User: The target is a sulfur carrier protein from Reichenbachiella: MKVKLNDREIQIHTENNQLIELMKTNQLYHESGIAVAINEEILPRTIWEQYQVQDNDNILIITATQGG

The starting antibody Fv, with heavy (HC) and light (LC) chains each numbered sequentially, is: VH: QVQLVQSGAEVKKPGASVKVSCKASGYTKTRNLIHWVRQAPGQGLEWMGTISYRSGITNYAQKFQGRVSMTRDTSTSTVYMELSSLRYEDTAVYYCARVEYRINRSSGGVYLNEDNYWGQGTLVTVSS VL: QSVLTQPASVSGSPGQSITISCTGTSSDIGRYDYVSWYQQHPGKAPKLMIYEVSKRPSGVSSRFSGSKSGNTASLTISGLQAEDEADYYCFSHDFTPPPVFGGGTKLTVL

Modelled complex:
């Protein structure tokens, strides 16, 4: 399947589609100070461990340590 | 201008369930989270959980995990909170609150909007 | 669920300034700038007074200001007026830990 991760298209296996593993593989996982948006919607941290990336997902890893 | 209109007051017996609705009226196209917050008589505000309106993804306070269910119906612009296995201590005013946000890709980060809307509250009384 | 610590009550005279504290941890208040302050008059829904630590919504008096230092956020009300008598709650919202309210502070204007 194809997804976008921080505006880069990447290919991933449909059988290895865990969000947490995708983040770790791309060195984007941090325990704090980040937020995840899937298709322009914030994904709560408590859901990250069980979220399976879908085909054409637009995944954005963002800094959450400052508002503005 | 967005307004949140909640369903009316309810009286329930212990062990029953209650389902409170929260309907958005007025115009909005922004991304938003709907919080459910309750306030027992003479007590402070207590966060129960959040639902993302567009995705339906929920995040529940640990205290309510297993007893609370939050859903939405996009065709009617309505979110619902259902609390089961009611106890006397669940007597409270239940609020829905809409928090809007935006994501700035250029500067990086998530920003809250200044608009924050609360429903009028729904009194749920649990008595035998 | 974690709790943000506020004084139970504060008081001031008309025209004075008062400050309400909201103490969390290095994992919430100390890490994130998503602190809001709500005013609640009896029988009414809360009203947003401050968001993102120090930002004031349109229509909120400039007498209300917010700040943060370390793990403590502060709401300051200058030129205290009788209508400021209410309950005040801090709220730490971020997109990683669960949201949490402070215990609330009753402001009395004497």
């Amino acid at each position: 399947m194809k997804v976008k991760l921080n505006d880069r298209e990447i290919q991933i296996h449909t059988e290895n589609n865990q969000l947490i593993e995708l983040m770790k593989t791309n060195q984007l996982y941090h325990e704090s100070g980040i937020a995840v948006a899937i298709n322009e919607e914030i994904l709560p941290r408590t859901i990250w461990e069980q979220y399976q990336v879908q085909d054409n997902d637009n995944i954005l890893i963002i800094t959450a340590t400052q508002g503005g | 201008q967005v307004q949140l209109v909640q369903s009316g007051a309810e009286v329930k017996k212990p062990g029953a369930s209650v389902k409170v609705s929260c309907k958005a009226s007025g115009y909005t196209k922004t991304r938003n989270l709907i919080h459910w917050v309750r306030q027992a008589p003479g007590q402070g505000l207590e966060w129960m959980g959040t639902i993302s309106y567009r995705s339906g993804i929920t995040n529940y306070a640990q205290k309510f995990q297993g007893r609370v269910s939050m859903t939405r119906d996009t065709s009617t612009s309505t979110v619902y909170m259902e609390l089961s296995s009611l106890r006397y201590e669940d007597t409270a005013v239940y609020y829905c609150a809409r928090v809007e946000y935006r994501i700035n890709r250029s500067s990086g980060g998530v920003y809250l909007n200044e608009d924050n809307y609360w429903g009028q509250g729904t009194l749920v009384t649990v008595s035998s | 669920q974690s709790v943000l610590t506020q004084p139970a009550s504060v008081s001031g005279s008309p025209g004075q300034s008062i400050t309400i504290s909201c103490t969390g941890t290095s994992s919430d208040i100390g890490r994130y700038d998503y602190v809001s302050w709500y005013q609640q008059h009896p029988g009414k829904a809360p009203k947003l007074m401050i968001y993102e630590v120090s930002k004031r919504p349109s229509g909120v008096s400039s007498r209300f200001s917010g700040s943060k230092s370390g793990n403590t956020a502060s709401l300051t009300i200058s030129g205290l007026q009788a209508e400021d008598e209410a309950d005040y709650y801090c709220f730490s919202h971020d997109f990683t830990p669960p949201p949490v309210f402070g215990g609330g502070t009753k402001l009395t204007v004497l």

Advisor: Every structure and binding outcome here comes from prediction rather than measurement.

User: The first mutant has HC Asn59→Phe and LC Lys55→Gln. The starting design has no reliable pose, so neither old residue has known contacts. Say whether this raises predicted binding.

Advisor: It doesn't; it lowers it. The mutant also lacks a reliable pose, so contacts offer no explanation. The starting design remains the current lead.

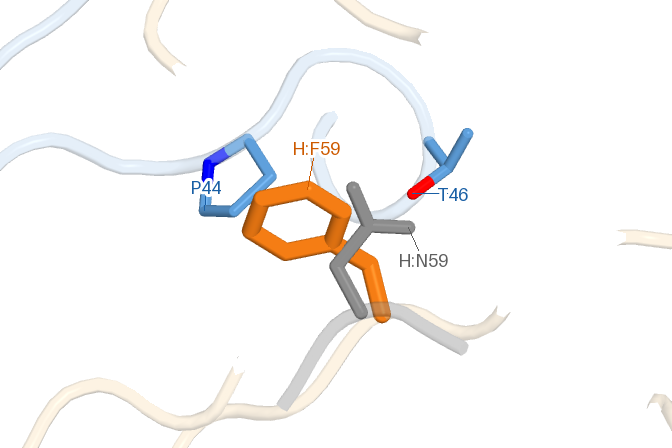
HC Asn59→Phe with target Pro44 and Thr46; old side chains are gray, new ones orange and target residues blue. Throughout, dashed lines are the polar contacts of just the one model drawn; the text goes by what most predictions agree on, which may be fewer bonds.

User: Is binding enhanced by HC Ser52→Asn, Ser55→Thr and Val110→Ala, also at positions without known contacts?

Advisor: No, it is predicted to be diminished. Again no dependable pose emerges to suggest why, and the replacements are dropped.

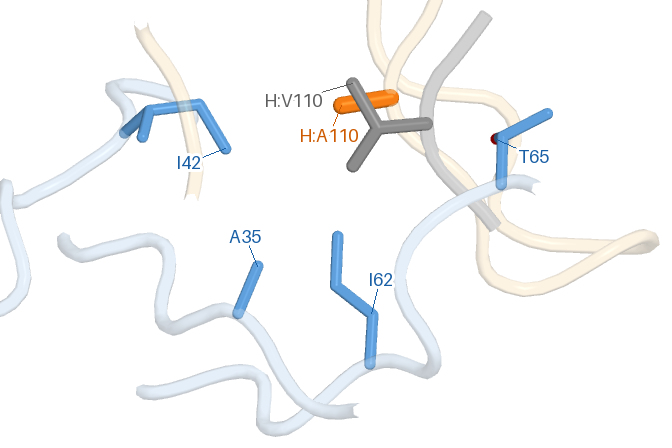
HC Val110→Ala with target Ala35, Ile42, Ile62 and Thr65.

User: My colleague thinks HC Ser52→Leu with LC Asp33→Ser, their contacts likewise unknown, binds more poorly than the current lead. Is that true?

Advisor: No, it is predicted to bind more strongly, and becomes the current lead. A credible pose appears, with HC Leu52 against target Glu41 and Pro44, while LC Ser33 makes no lasting contact. Leucine plausibly supplies nonpolar surface for the proline ring and glutamate's carbon stem, though neither replacement is tested alone.

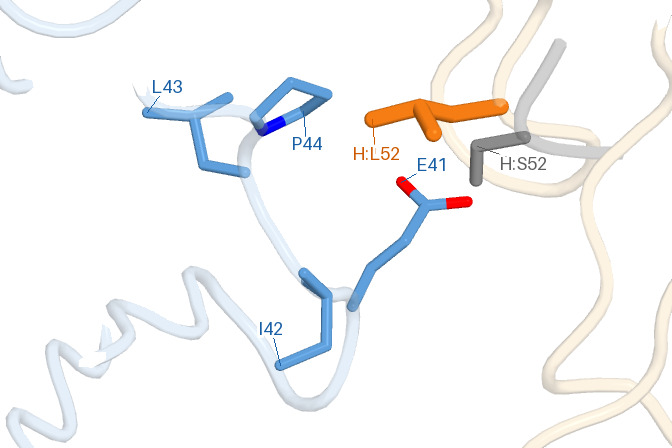
HC Ser52→Leu with target Glu41, Ile42, Leu43 and Pro44.

User: HC Ile57 rests on target Ile47 and Tyr51, and HC Ile103 on Glu40 and Ile42. True or false: with HC Ile57→Lys and Ile103→Val, binding falls below the current lead's.

Advisor: True, predicted binding is far weaker, and the pose becomes uncertain. Lysine brings charge to a hydrophobic patch and valine shortens a packing side chain; either could be responsible.

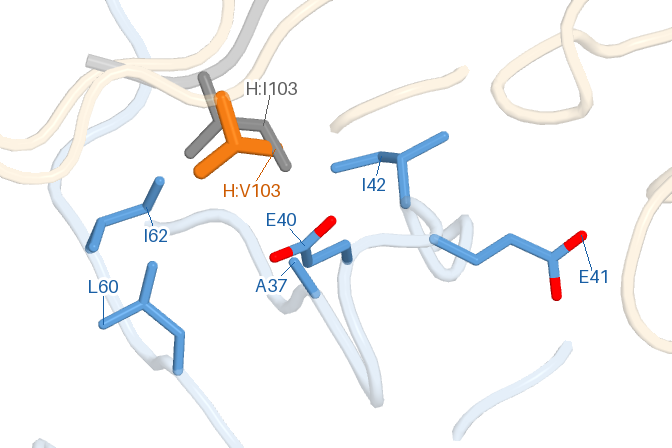
HC Ile103→Val with target Glu40, Ile42 and their neighbors.

User: HC Ser55 hydrogen-bonds to target Glu41 through backbone and side chain. HC Tyr101 and LC Phe95 pack against target Ile42, the tyrosine also bonding to its backbone. Tell me what HC Ser55→Arg, HC Tyr101→Phe and LC Phe95→Glu do to affinity.

Advisor: They lower it in the model. HC Arg55 reaches target Tyr51, Gln54 and Asp57 instead of Glu41. HC Phe101 keeps the packing but has no hydroxyl to bond with, and LC Glu95 leaves Ile42 for the target's Gly33 backbone. HC Arg31 also loses its salt bridge to target Glu40. The new contacts apparently cannot repay the losses along Glu40 to Ile42.

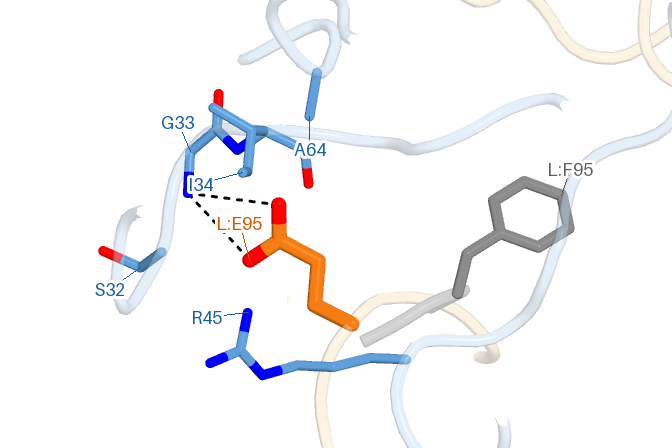
LC Phe95→Glu with target Gly33, Ile34 and Arg45, the two designs superimposed.

User: HC Tyr53's backbone bonds to target Glu41, HC Tyr111 grazes Thr65, and LC Phe95 lies on Ile42. Does a mutant with HC Tyr53→Asp, HC Tyr111→Phe and LC Phe95→Leu outperform the current lead?

Advisor: No, predicted performance is on par, so the lead stays. HC Asp53 and LC Leu95 only brush their partners, and HC Phe111 has none. LC Pro97 gains packing on target Pro44, which may compensate.

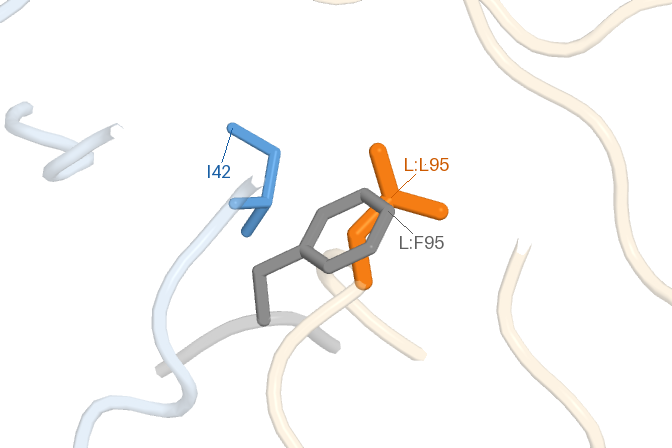
LC Phe95→Leu with target Ile42.

User: HC Ser55 holds target Glu41, HC Ile57 covers Ile47 and Tyr51, and HC Gly109 skims Ile62 and Thr63. Say whether HC Ser55→Asn, Ile57→Val and Gly109→Leu raise binding.

Advisor: They don't; predicted binding drops sharply, with no trustworthy pose. Asparagine may not reproduce serine's bonding geometry, valine offers less packing surface, and leucine could crowd the loop. Their effects cannot be separated.

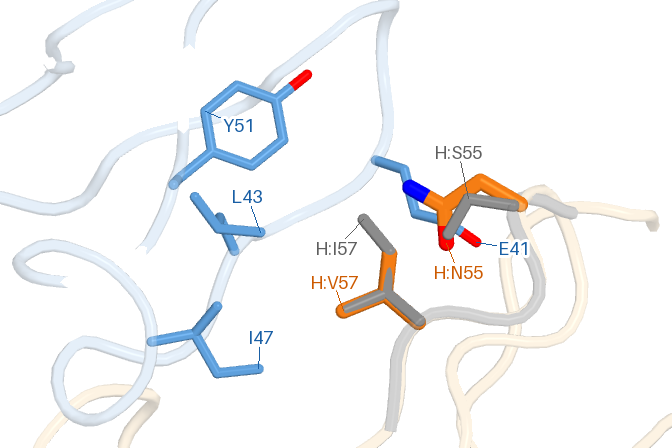
HC Ile57→Val and Ser55→Asn superimposed on the earlier design, with target Glu41, Ile47 and Tyr51.

User: Is binding enhanced by HC Ser55→Tyr, HC Val110→Arg and LC Tyr32→Met? Besides the serine's bonds to target Glu41, the valine packs on Ile42 and bonds to Thr65 by its backbone, while the tyrosine grazes Ser32, Gly33 and Ala64.

Advisor: No, it is greatly diminished in the prediction, and the pose is unresolved. A bulky ring probably fits poorly in serine's place, and charged arginine is an unlikely partner for target Ile42.

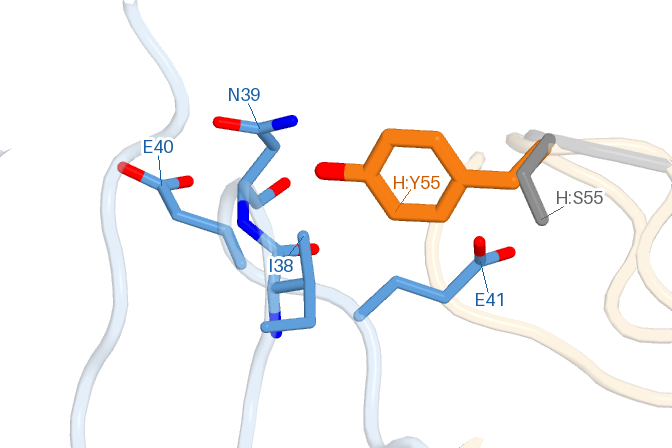
HC Ser55→Tyr superimposed on the earlier design, with target Ile38 through Glu41.

User: HC Arg105 forms a salt bridge with target Asp7 and leans on Leu60; HC Ser55 and LC Tyr32 sit as before. My colleague expects poorer binding from HC Ser55→Asp, HC Arg105→Trp and LC Tyr32→Leu. What is your opinion?

Advisor: The prediction agrees, by a wide margin, and gives no firm pose. Aspartate would put negative charge beside target Glu41, and tryptophan cannot form the salt bridge. Both are plausible causes.

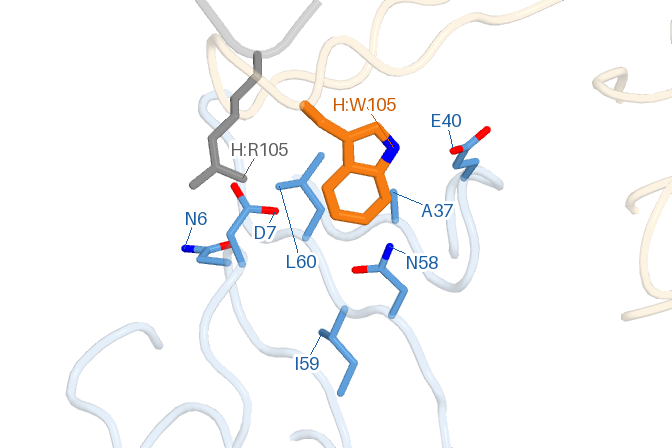
HC Arg105→Trp superimposed on the earlier design, with target Asp7, Asn58 and Leu60.

User: HC Gly108 lightly touches target Thr63 to Thr65, HC Gly109 Ile62 and Thr63, and LC Pro97 Arg45 and Thr46. True or false: HC Gly108→Leu, HC Gly109→Ser and LC Pro97→Asp weaken binding.

Advisor: False; predicted binding is far better, and this becomes the current lead. LC Asp97 forms a salt bridge with target Arg45. HC Leu108 lies loosely along target Leu60 to Thr63, HC Ser109 brushes Ile62, and HC Arg105 gains a hydrogen bond to Asn58. Charge pairing may help, as may stiffening the HC loop by replacing two glycines, but the credit is shared.

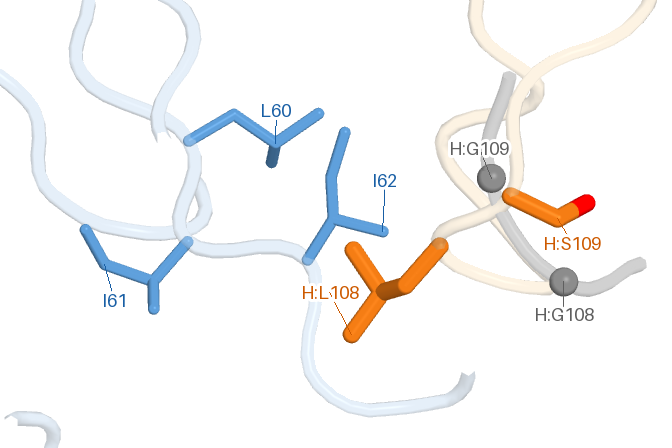
HC Gly108→Leu and Gly109→Ser with target Leu60, Ile61 and Ile62, the two designs superimposed.

User: Tell me what HC Tyr53→Phe, LC Ser27→Ala and LC Asp97→Leu do to affinity. The tyrosine's backbone bonds to target Glu41, the serine has no stable contact, and the aspartate pairs with Arg45.

Advisor: They lower predicted affinity substantially. LC Leu97 and Ala27 make no lasting contact, HC Phe53 only grazes target Glu41, and HC Arg54 loses a hydrogen bond to the Asn39 backbone. Losing several polar links together may explain it.

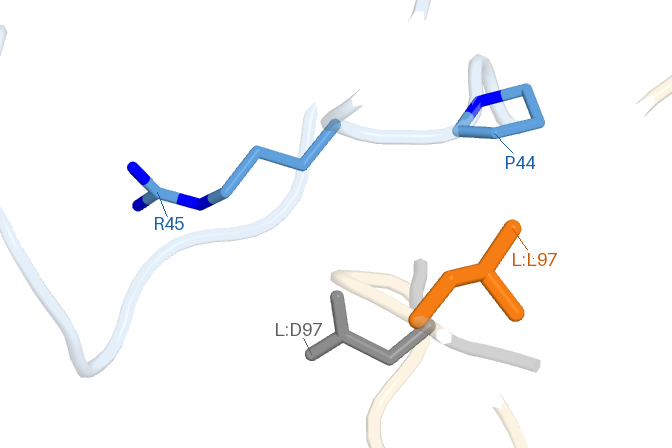
LC Asp97→Leu with target Pro44 and Arg45.

User: HC Arg54 bonds to target Asn39's backbone, and both packs against Glu41 and bonds to it by its own backbone. LC Ile29 has no regular partner. Is it correct that HC Arg54→Lys with LC Ile29→Val outperforms the current lead?

Advisor: Incorrect; they are computed to be on par, and the lead stands. HC Lys54 keeps both Glu41 contacts but loses Asn39, and LC Val29 stays uninvolved. New hydrogen bonds from HC Leu108 to target Thr63 and LC Tyr34 to Thr65 may offset the loss.

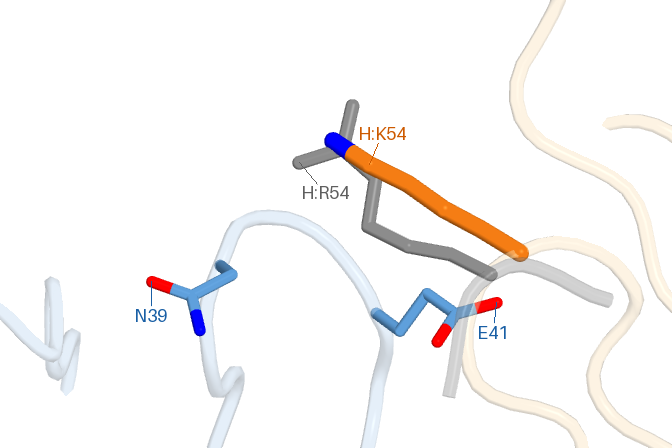
HC Arg54→Lys with target Asn39 and Glu41.

User: Say whether HC Tyr53→Asp, HC Arg54→Lys and LC Asp97→Gly raise binding. The old residues contact target Glu41, Asn39 and Arg45 as just described.

Advisor: They don't; predicted binding is flat, so nothing is kept. HC Lys54 retains target Glu41, but HC Asp53 puts like charge near it and LC Gly97 gives up the salt bridge. The contacts do not explain this tolerance, which suggests that the Arg45 bridge is not essential.

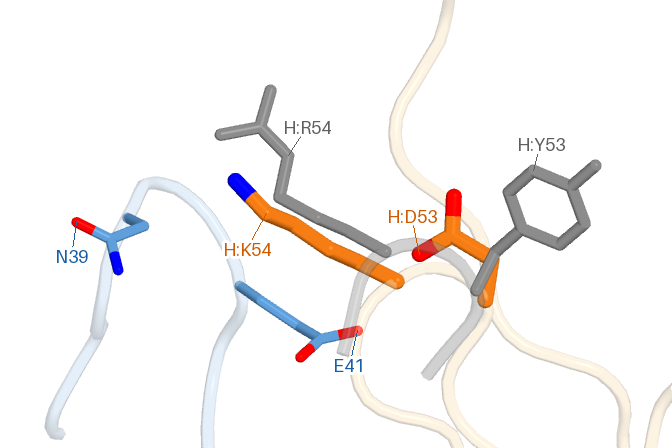
HC Arg54→Lys and Tyr53→Asp with target Asn39 and Glu41.

User: LC Thr96 packs on target Arg45 and Trp48 and shares a backbone hydrogen bond with Arg45. Is binding enhanced by LC Thr96→Gln plus HC Arg54→Lys, at the position touching Asn39 and Glu41?

Advisor: No, it is modelled as diminished. HC Lys54 keeps all of arginine's contacts. LC Gln96 keeps the backbone bond and Trp48, but trades packing on Arg45 for target Ile34 and Ala35. Since lysine appears tolerated in other mutants, the longer, more flexible glutamine is the likelier cause.

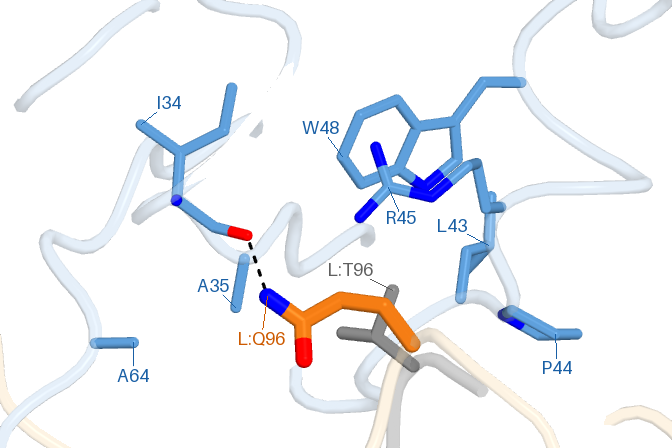
LC Thr96→Gln with target Ile34, Ala35, Arg45 and Trp48.

User: HC Leu112 has no stable contact, LC Ser33 grazes target Gly67, and HC Arg54 sits as before. My colleague thinks HC Arg54→Lys, HC Leu112→Tyr and LC Ser33→Asp give poorer binding. Is that so?

Advisor: No, binding is predicted to be stronger, and all three are kept. The restored LC Asp33 packs against target Gln66, HC Lys54 holds Glu41 without Asn39, and HC Tyr112 stays off the target. HC Asn59 regains a hydrogen bond to target Thr46, while HC Tyr101 loses its bond to Ile42. Lysine accompanied no gain earlier, so the Gln66 contact or an indirect effect of Tyr112 may matter more.

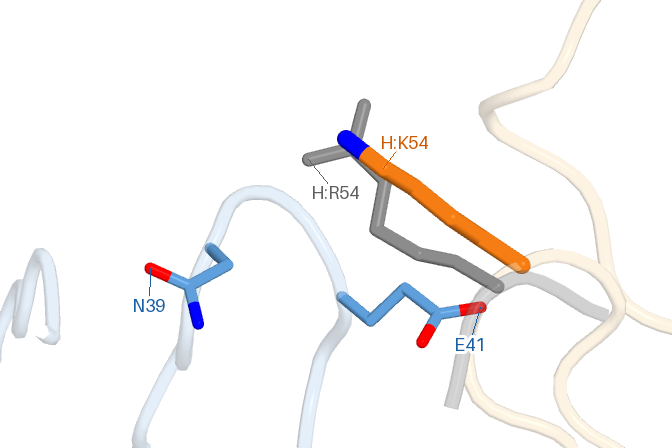
HC Arg54→Lys with target Asn39 and Glu41.

User: Which design is best overall, and what does this target want?

Advisor: That last mutant, predicted to bind far better than the start and with a well-defined interface: VH: QVQLVQSGAEVKKPGASVKVSCKASGYTKTRNLIHWVRQAPGQGLEWMGTILYKSGITNYAQKFQGRVSMTRDTSTSTVYMELSSLRYEDTAVYYCARVEYRINRSSLSVYYNEDNYWGQGTLVTVSS VL: QSVLTQPASVSGSPGQSITISCTGTSSDIGRYDYVSWYQQHPGKAPKLMIYEVSKRPSGVSSRFSGSKSGNTASLTISGLQAEDEADYYCFSHDFTDPPVFGGGTKLTVL

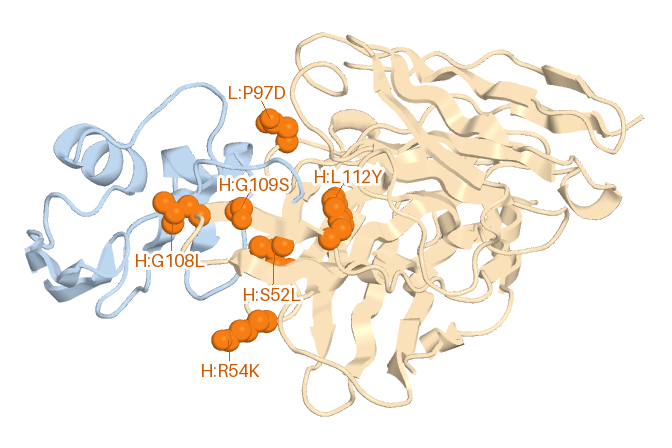
The final complex, target pale blue and binder pale orange, with side chains that differ from the start as orange spheres.

The predictions favor a close fit around target Glu40 to Ile42. HC residues 53 to 55 hydrogen-bond to Glu41 through their backbones, with Leu52 packing alongside and a small hydroxyl at 55; every mutant replacing that serine fares worse, though always with other replacements. Target Ile42 takes hydrophobic cover from HC Tyr101, HC Val110 and LC Phe95. Nonpolar side chains also suit HC 57 on target Ile47, HC 103 on Glu40, and HC 108 on Leu60.

Around this core, the models favor arginines at HC 31 and 105 for target Glu40 and Asp7, arginine or lysine at HC 54, and compact threonine at LC 96 against Arg45 and Trp48. LC Asp97 complements Arg45, though glycine appears tolerable. The predictions argue against bulk or negative charge at HC 55, charge at hydrophobic contacts, and shortening the isoleucines at HC 57 and 103.